# Exploring side-chain changes in an antibody against a DUF4440 domain-containing protein

The target is a DUF4440 domain-containing protein, or one domain of it: MTTPQDAIAARRKLTNKLIAAKDAARLRPFFDPRITLIAGDGSLLLGAEDVLAAFAGQFADKGFVAYVRTTEDITLDAEGARAAERGRWVGTWKDAAEQSGTYLATWKKVTGQWVIENELFVTLA

The starting binder is an antibody Fv, made of VH and VL: VH: QVQLVQSGAEVKKPGSSVKVSCKASGGTSTFNTFHWVRQAPGQGLEWIGRIDLSDGETNYNQKFKGRATITADKSTSTAYMELSSLRSEDTAVYYCARFEPTETEEKYYWGQGTLVTVSS VL: QIQLTQSPSSLSASVGDRVTITCSASSSDIYIYWYQQKPGKAPKAWIYYTSLRASGVPSRFSGSGSGTDYTLTISSLQPEDFATYYCQQAYLLPLTFGGGTKVEIK

Modelled complex:
């Protein structure tokens, strides 16, 4: 049986795969249309279209290799309708030092599927 | 690939009940939600309700609340829809649909449909 | 509940024509699925999450839209595209469908 934590972790892993494949369009199902994202440099992105455009822009950089987000903890609310995720991320480029840091995310269950409602990324190295 | 196989056609009298089954095979373990949709002859699609096999949660279109009962058997990956107090307006093809996320797409797969005819 | 208003209800067009079907939602910023249904058959997933083509769907089909207005476009109509097309939202329960657009080829 798939627990909600397992389902969310699996969807996080799928986003890593799509980022490595540079497939911004296929990231769309993982985001609530009104997602809020604060990038590691402090930039605020509002809405799934802005988030997807930011990924597409990143993927156009020939030096970019991947972001890998690793889930460390997932906590559900009492109703099982929302979840808090925290984890670590690593970004890699061909000709530059890695970047890394932490992230927080909130997820919500929309008609049976978990989507990302909010993300906050902090660059630490 | 997921495949949904529904029970056979039924002819029913007004006032009776019908129970349609939908068995899923294939797919992944994350594939837990069944929806029921109907289509009257020459008409569009109308959502009846759903069940999540993981926790048994159900939701119904208000139009059918009180008459439709959706249940499931986790062990056989089978969903059921029972519609009571049948009327001639309930004559329709009844479809089950199951949401199936894969690594590359998230879409609904549909059963072949079950014709329920309500006539006196 | 989110109401979907689909137009036109039917259309006739020639092979090679560009066809546009619209779906207007009563709530903003949702995702739309599109289905193709041929007579006597179950609906088939065609477009999901507004703009993503399901596996096997020809590139002449595209979906787009935002806010309350969404479209399905066939860039060059083919004989096998005769079908009824439905939009659907899965953002808020109850799930709701547009009324359908029957596409007939002259």
């Amino acid at each position: 049986m798939t627990t909600p934590q397992d389902a969310i972790a699996a969807r996080r892993k799928l986003t890593n795969k799509l980022i490595a494949a540079k497939d911004a369009a296929r990231l769309r199902p993982f985001f609530d249309p009104r997602i809020t994202l604060i990038a590691g440099d402090g930039s605020l992105l509002l809405g799934a279209e802005d988030v997807l455009a930011a990924f597409a822009g990143q993927f156009a950089d020939k030096g970019f290799v991947a972001y890998v987000r690793t889930t460390e903890d997932i906590t559900l609310d009492a109703e099982g309708a929302r979840a808090a995720e925290r984890g670590r991320w690593v970004g890699t480029w061909k000709d530059a030092a890695e970047q890394s840091g932490t992230y927080l995310a909130t997820w919500k269950k929309v008609t049976g599927q978990w989507v990302i409602e909010n993300e906050l990324f902090v660059t630490l190295a | 690939q997921v495949q949904l196989v529904q029970s056979g056609a039924e002819v029913k009298k007004p006032g009776s009940s019908v129970k349609v089954s939908c068995k899923a095979s294939g797919g992944t373990s994350t594939f837990n939600t069944f929806h029921w949709v109907r289509q009257a002859p020459g008409q569009g699609l109308e959502w009846i309700g759903r069940i999540d096999l993981s926790d048994g949660e159900t939701n119904y279109n208000q139009k059918f609340k009180g008459r439709a009962t959706i249940t499931a058997d986790k062990s056989t990956s089978t969903a059921y829809m029972e519609l009571s107090s049948l009327r001639s307006e309930d004559t329709a093809v009844y479809y089950c649909a199951r949401f199936e996320p894969t690594e590359t797409e998230e879409k609904y797969y549909w059963g072949q449909g079950t014709l329920v005819t309500v006539s006196s | 509940q989110i109401q979907l208003t689909q137009s036109p209800s039917s259309l006739s067009a020639s092979v090679g024509d560009r066809v546009t079907i619209t779906c207007s939602a009563s709530s903003s910023d949702i995702y739309i699925y599109w289905y193709q249904q041929k007579p006597g058959k179950a609906p088939k997933a065609w477009i999901y999450y507004t703009s993503l083509r399901a596996s096997g769907v020809p590139s002449r089909f595209s979906g787009s839209g935002s806010g309350t207005d969404y479209t399905l476009t066939i860039s060059s109509l083919q004989p096998e595209d005769f079908a009824t097309y439905y939009c659907q939202q899965a953002y808020l329960l109850p799930l709701t469908f547009g009324g359908g657009t029957k596409v007939e080829i002259k």

Binder residues carry the prefix H: or L: for the heavy or light chain, and residues without a prefix belong to the target. Numbering runs sequentially along each chain. All structures and binding effects here are computed rather than measured, so read them as predictions.

## The site

The site combines helical residues, including Arg11, Leu14, Lys17, Ala25, Arg28 and Pro29, with a loop from Phe31 to Arg34 and a strand-loop-strand segment from Lys108 to Val115.

In the starting model, L:Tyr31, L:Tyr49 and L:Leu52 cover the surface from Ala25 to Pro33. CDR-L3 gathers around Thr111, and its L:Tyr91 hydrogen-bonds to Asp32 and Lys108. The heavy chain supplies salt bridges: H:Asp52 to Lys109, H:Glu103 to Lys17 and H:Glu106 to Arg11.

Each variant is built on, and compared with, the parent sequence, meaning the best design up to that point.

## Variant 1: L:Y31W

The change is L:Y31W, and the predicted verdict is strongly stabilizing for binding. In CDR-L1, the tyrosine lies against Arg28 and Pro33 and hydrogen-bonds to the backbone of Phe31. Tryptophan keeps Pro33 but trades the other contacts for Val110 and Val115. Elsewhere, L:Tyr91 settles against Asp32, and H:Glu103 loses its close fit with Lys17.

The larger indole ring probably helps by covering a nonpolar patch of proline and valines, which may be worth more than the lost hydrogen bond. This variant becomes the parent sequence.

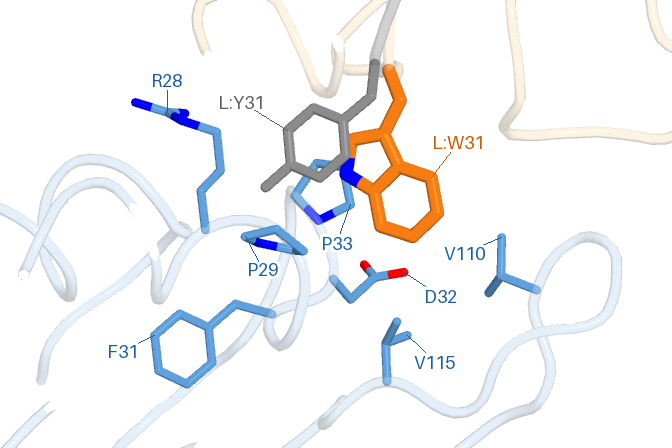
L:Y31W, with the old side chain in gray, the new one in orange and target residues, including Arg28, Phe31, Pro33, Val110 and Val115, in blue. These views use one predicted model apiece and draw its polar contacts as dashes; a bond that most other predictions lack is treated as absent in the text.

## Variant 2: H:P101R

H:P101R, when placed in the parent sequence, shifts predicted binding sharply for the worse. The CDR-H3 proline only grazes Gln113, and with arginine the complex cannot be modeled reliably. Arginine adds bulk, charge and backbone freedom, but no trustworthy contacts show whether any of these is responsible. The change is dropped.

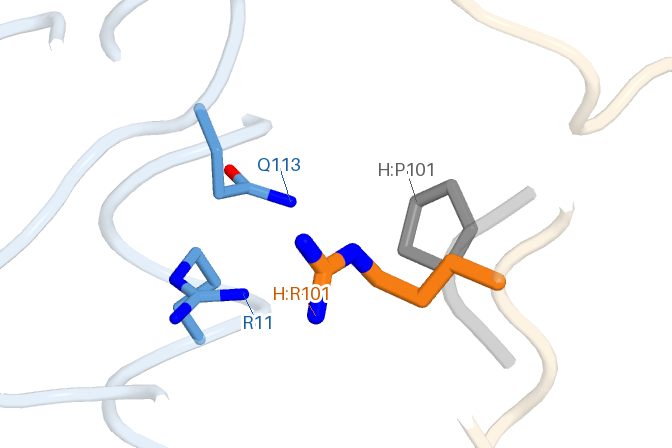
H:P101R, shown with target residues Arg11 and Gln113.

## Variant 3: H:P101V

Should H:P101V be made, recognition of the target is expected to continue about as before. Where proline brushes Gln113, valine brushes both Gln113 and Arg11. These small nonpolar side chains seem to contribute little directly, and the parent sequence keeps its proline.

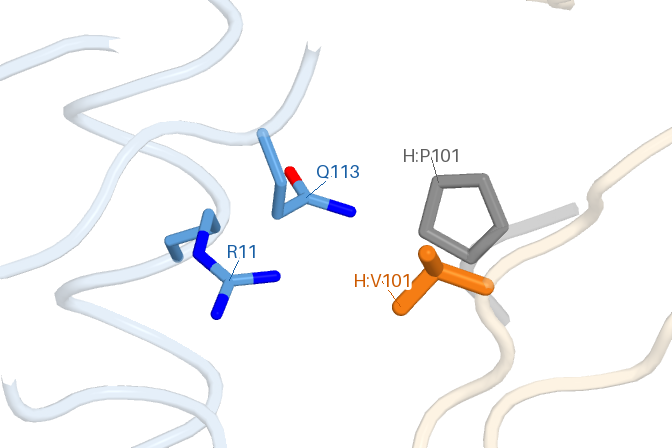
H:P101V, shown with target residues Arg11 and Gln113.

## Variant 4: L:Y49D

For L:Y49D, the computed verdict is strongly destabilizing for binding. This CDR-L2 tyrosine rests against Arg28 and Pro29. Aspartate still reaches both and adds a salt bridge to Arg28, while L:Tyr91 loses its hydrogen bond to Lys108.

A new salt bridge does not guarantee a gain. A carboxylate is costly to strip of water, and it probably makes a poor substitute for a broad aromatic face. Tyrosine stays.

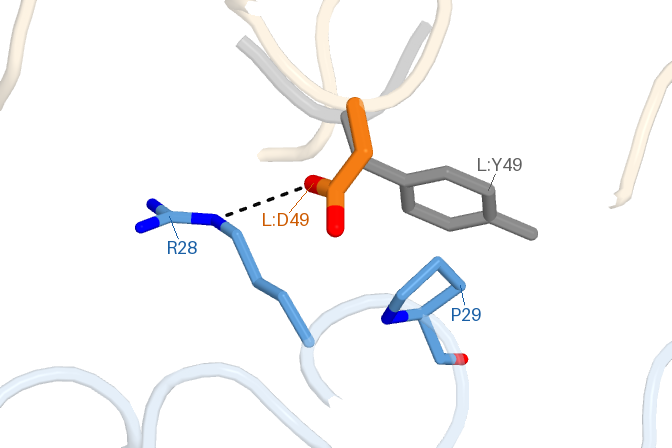
L:Y49D beside target residues Arg28 and Pro29.

## Variant 5: L:Y49N

Placed in the parent sequence, L:Y49N shifts modeled binding unfavorably. Asparagine keeps the tyrosine's contact with Pro29 but loses the one with Arg28. Because this replacement is uncharged, the result suggests that losing the ring carries a cost of its own. The change is not kept.

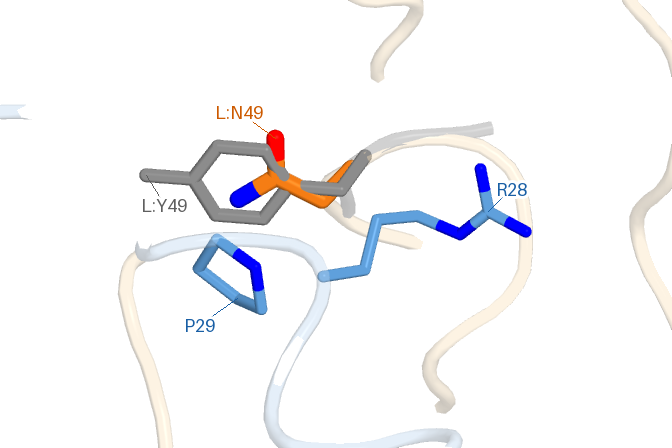
L:Y49N beside target residues Arg28 and Pro29.

## Variant 6: H:E106W

If H:E106W is made, predicted recognition of the target remains essentially unaltered. The CDR-H3 glutamate gives up its salt bridge with Arg11, and tryptophan instead leans on Leu14, Pro29 and Phe30. Hydrogen bonds also appear from L:Tyr48 to Arg26 and from L:Tyr49 to Gln113.

The gains may simply offset the loss, so a busier interface need not be a better one. The parent sequence retains glutamate.

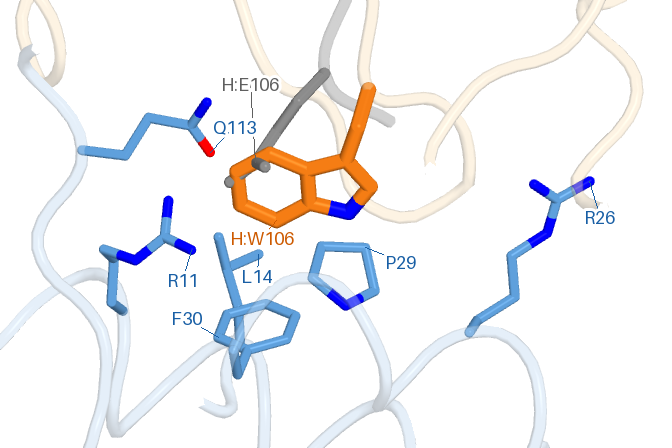
H:E106W among target residues Arg11, Leu14, Arg26, Pro29, Phe30 and Gln113.

## Variant 7: H:T102K

The change H:T102K is predicted to be strongly destabilizing for binding. This CDR-H3 threonine makes only glancing contact with Leu14, and lysine finds no lasting partner. Farther away, L:Trp31 loses Val110 and Val115, and L:Leu52 loses Pro29. In exchange, H:Glu106 meets Pro29, and both L:Ser27 and the backbone of L:Asp29 hydrogen-bond to Arg34.

One reading is that the long, positive side chain alters how the whole antibody sits, at the expense of the light chain's nonpolar contacts. Threonine is retained.

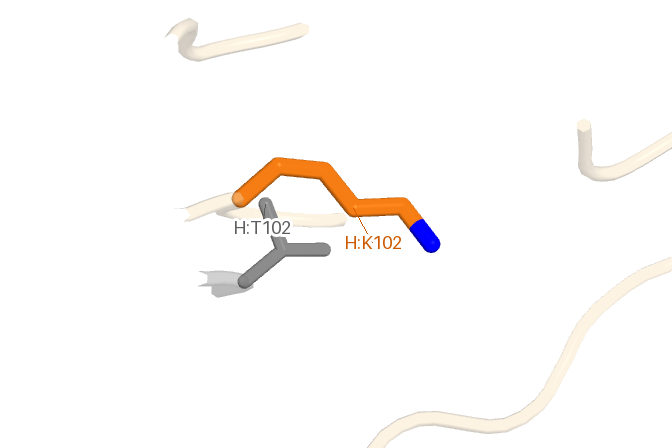
H:T102K, with no target residue near enough to be drawn.

## Variant 8: H:E106D

H:E106D, when placed in the parent sequence, leaves predicted binding about where it was. Aspartate is one methylene shorter than glutamate, yet it preserves the salt bridge with Arg11. The pairing apparently tolerates either length, and the parent sequence stays as it is.

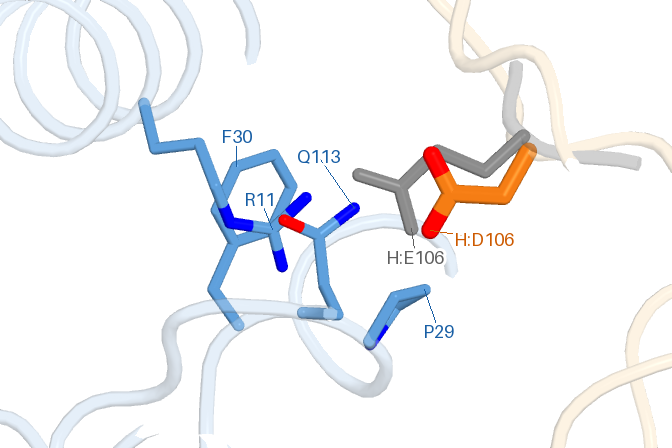
H:E106D with target residues Arg11, Pro29, Phe30 and Gln113.

## Variant 9: L:Y49T

Should L:Y49T be made, recognition of the target is expected to deteriorate. Threonine touches Arg28 and Pro29, as tyrosine does, and H:Glu106 gains contact with Pro29, so the contacts alone do not explain the decline. A short, branched side chain may reach the same partners while covering less of them. The change is discarded.

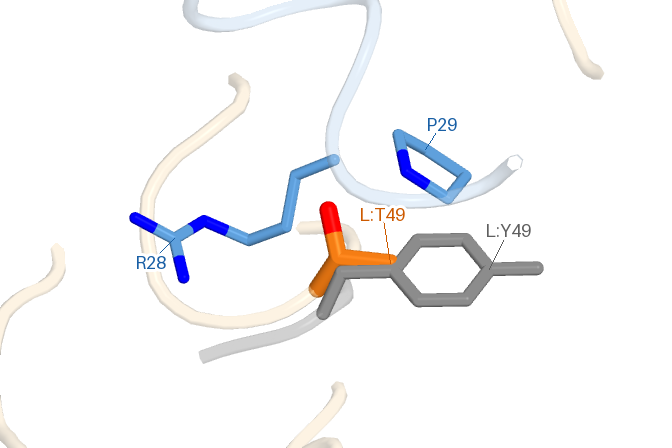
L:Y49T beside target residues Arg28 and Pro29.

## Variant 10: L:D29I

For L:D29I, the predicted verdict is strongly destabilizing for binding. The CDR-L1 aspartate lies against Arg34, whereas the isoleucine variant yields no dependable bound arrangement. An acidic group plausibly suits a neighboring arginine better than a hydrocarbon does, though this inference rests on the parent's structure alone. Aspartate stays.

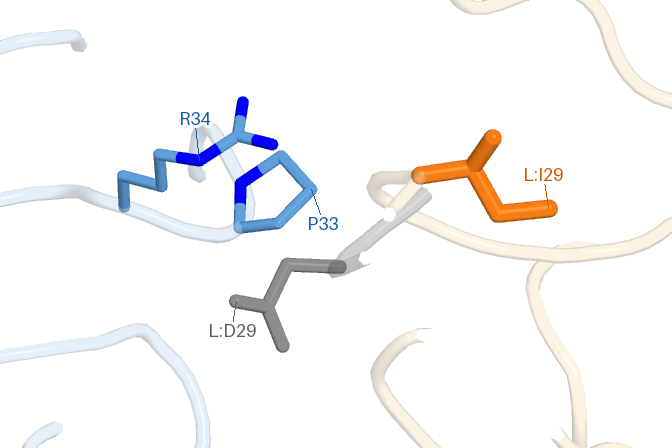
L:D29I, with the variant laid onto the earlier design's pose, beside target residues Pro33 and Arg34.

## Variant 11: L:L93F

Introduced into the parent sequence, L:L93F shifts predicted binding favorably. Leucine and phenylalanine at this CDR-L3 position both sit against Thr111. Meanwhile, H:Asp52 loses its salt bridge with Lys109, and the backbone of H:Thr104 loses a hydrogen bond to Arg26.

No new partner accounts for the gain, although the flat ring may cover Thr111 more fully. This variant becomes the parent sequence, which now carries L:Y31W/L:L93F.

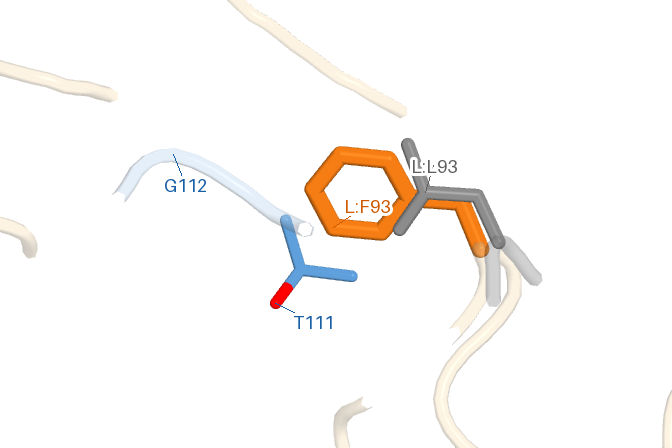
L:L93F next to target residues Thr111 and Gly112.

## Variant 12: L:Y49W

If L:Y49W is made, modeled recognition of the target deteriorates. Tryptophan holds on to Pro29 but lacks the tyrosine's contact with Arg28. Being aromatic is apparently not enough. Together with the smaller replacements, this suggests that the surface suits tyrosine's particular size and shape, and the parent sequence keeps it.

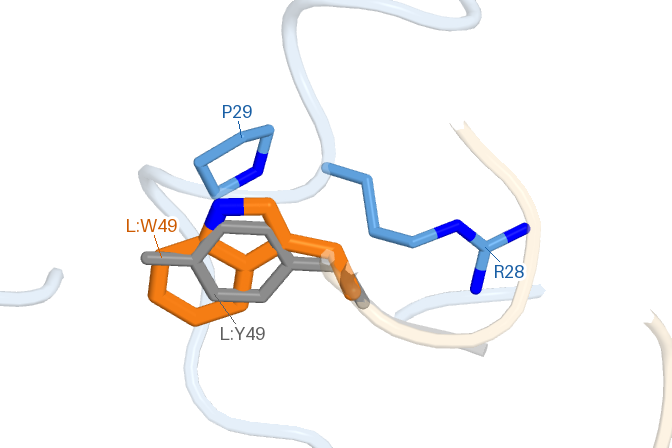
L:Y49W beside target residues Arg28 and Pro29.

## Variant 13: H:P101R

The change is H:P101R, now in a parent carrying L:Phe93, and the computed verdict is roughly neutral for binding. Proline has no persistent target contact here, and arginine comes close to the like-charged Arg11. H:Glu106 loses its bonds to Arg11 and Gln113 but meets Pro29. L:Asp29 no longer lies against Arg34, while hydrogen bonds form from L:Ser27 to Arg34 and from the H:Thr104 backbone to Arg26.

These rearrangements may cancel out, though they do not explain why the same change fares so much worse in the earlier parent. A result in one background need not transfer to another. The change is not carried forward.

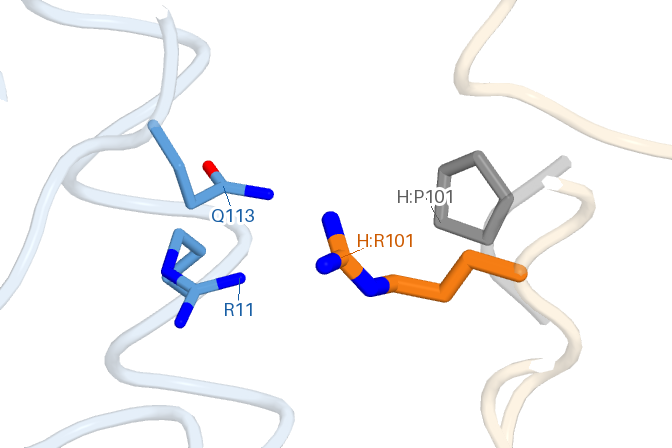
H:P101R, shown with target residues Arg11 and Gln113.

## Variant 14: H:E106D

H:E106D, when placed in the current parent sequence, leaves computed binding roughly unchanged. Here glutamate pairs with Arg11 and hydrogen-bonds to Gln113, whereas aspartate only skims these residues and Pro29. The H:Thr104 backbone regains its hydrogen bond to Arg26. Either that compensates or the salt bridge contributes little, which would also fit the tryptophan result. Glutamate remains.

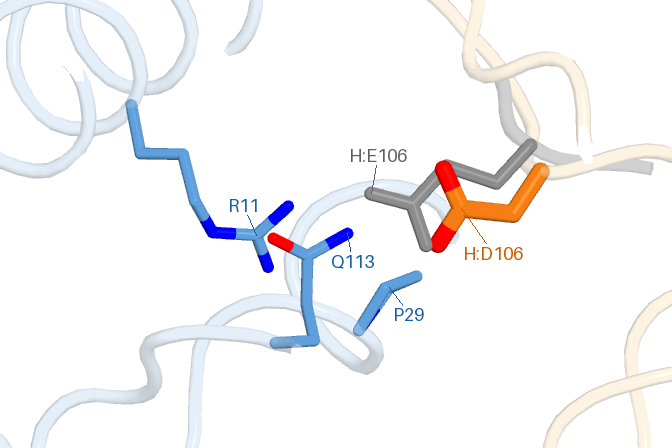
H:E106D with target residues Arg11, Pro29 and Gln113.

## Variant 15: L:R53D

Should L:R53D be made, recognition of the target is predicted to continue much as before. Both side chains at this CDR-L2 position make only marginal contact with Arg26. L:Leu52 gains contact with Arg26, and H:Glu106 loses its hydrogen bond to Gln113. Reversing the charge produces no salt bridge, probably because the position is too peripheral, and the change is not adopted.

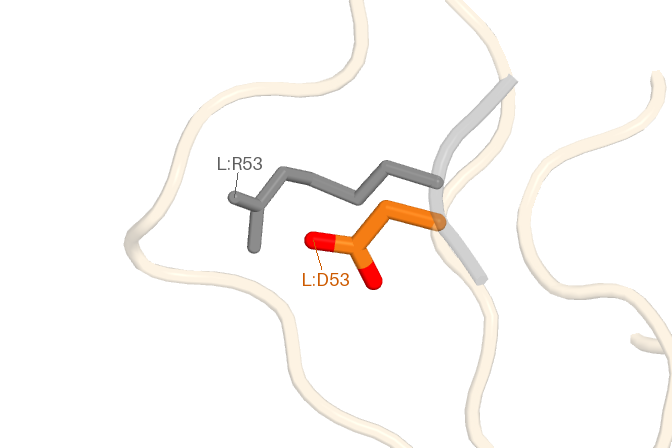
L:R53D, with no target residue near enough to be drawn.

## The resulting design

The best design overall carries L:Y31W/L:L93F: VH: QVQLVQSGAEVKKPGSSVKVSCKASGGTSTFNTFHWVRQAPGQGLEWIGRIDLSDGETNYNQKFKGRATITADKSTSTAYMELSSLRSEDTAVYYCARFEPTETEEKYYWGQGTLVTVSS VL: QIQLTQSPSSLSASVGDRVTITCSASSSDIWIYWYQQKPGKAPKAWIYYTSLRASGVPSRFSGSGSGTDYTLTISSLQPEDFATYYCQQAYLFPLTFGGGTKVEIK

Its predicted binding is far better than that of the starting antibody, and its interface is modeled with moderate confidence.

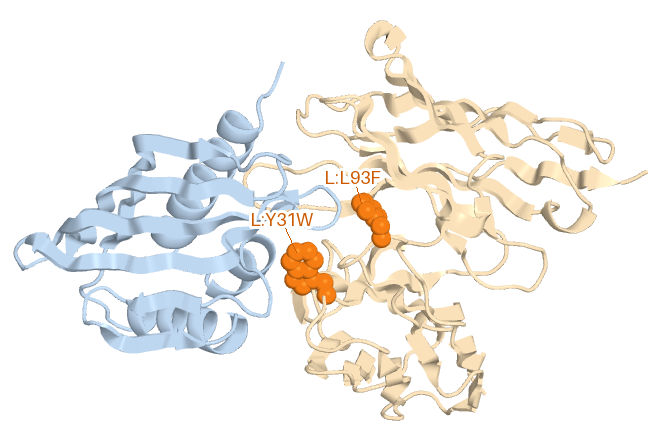
The whole final complex, with the target in pale blue, the binder in pale orange and the side chains changed by L:Y31W/L:L93F as orange spheres.

## What this target wants from a binder

The predictions favor an interface built around well-fitted aromatic side chains on the light chain. These are L:Trp31 across Pro33, Val110 and Val115, L:Phe93 against Thr111, and L:Tyr49 over Arg28 and Pro29. They also favor keeping the acidic L:Asp29, which forms a salt bridge with Arg34 in the final model.

Other modeled contacts support this core, although no variant tests them directly. L:Tyr91 hydrogen-bonds to Asp32 and Lys108, and L:Ser51 to Arg28. L:Leu52 covers Ala25 and Pro29, L:Ala90 and L:Leu95 engage Thr111, and H:Glu103 pairs with Lys17.

There is latitude, but no predicted gain, in replacing H:Glu106 with aspartate or tryptophan, H:Pro101 with valine, or L:Arg53 with aspartate.

The predictions argue against shrinking or enlarging L:Tyr49, putting isoleucine in place of L:Asp29, and adding positive charge at H:Pro101 or H:Thr102, where it is neutral at best. Although the site is rich in arginine and lysine, the predicted gains come from larger rings on its uncharged patches, and neither added acidic residue helps.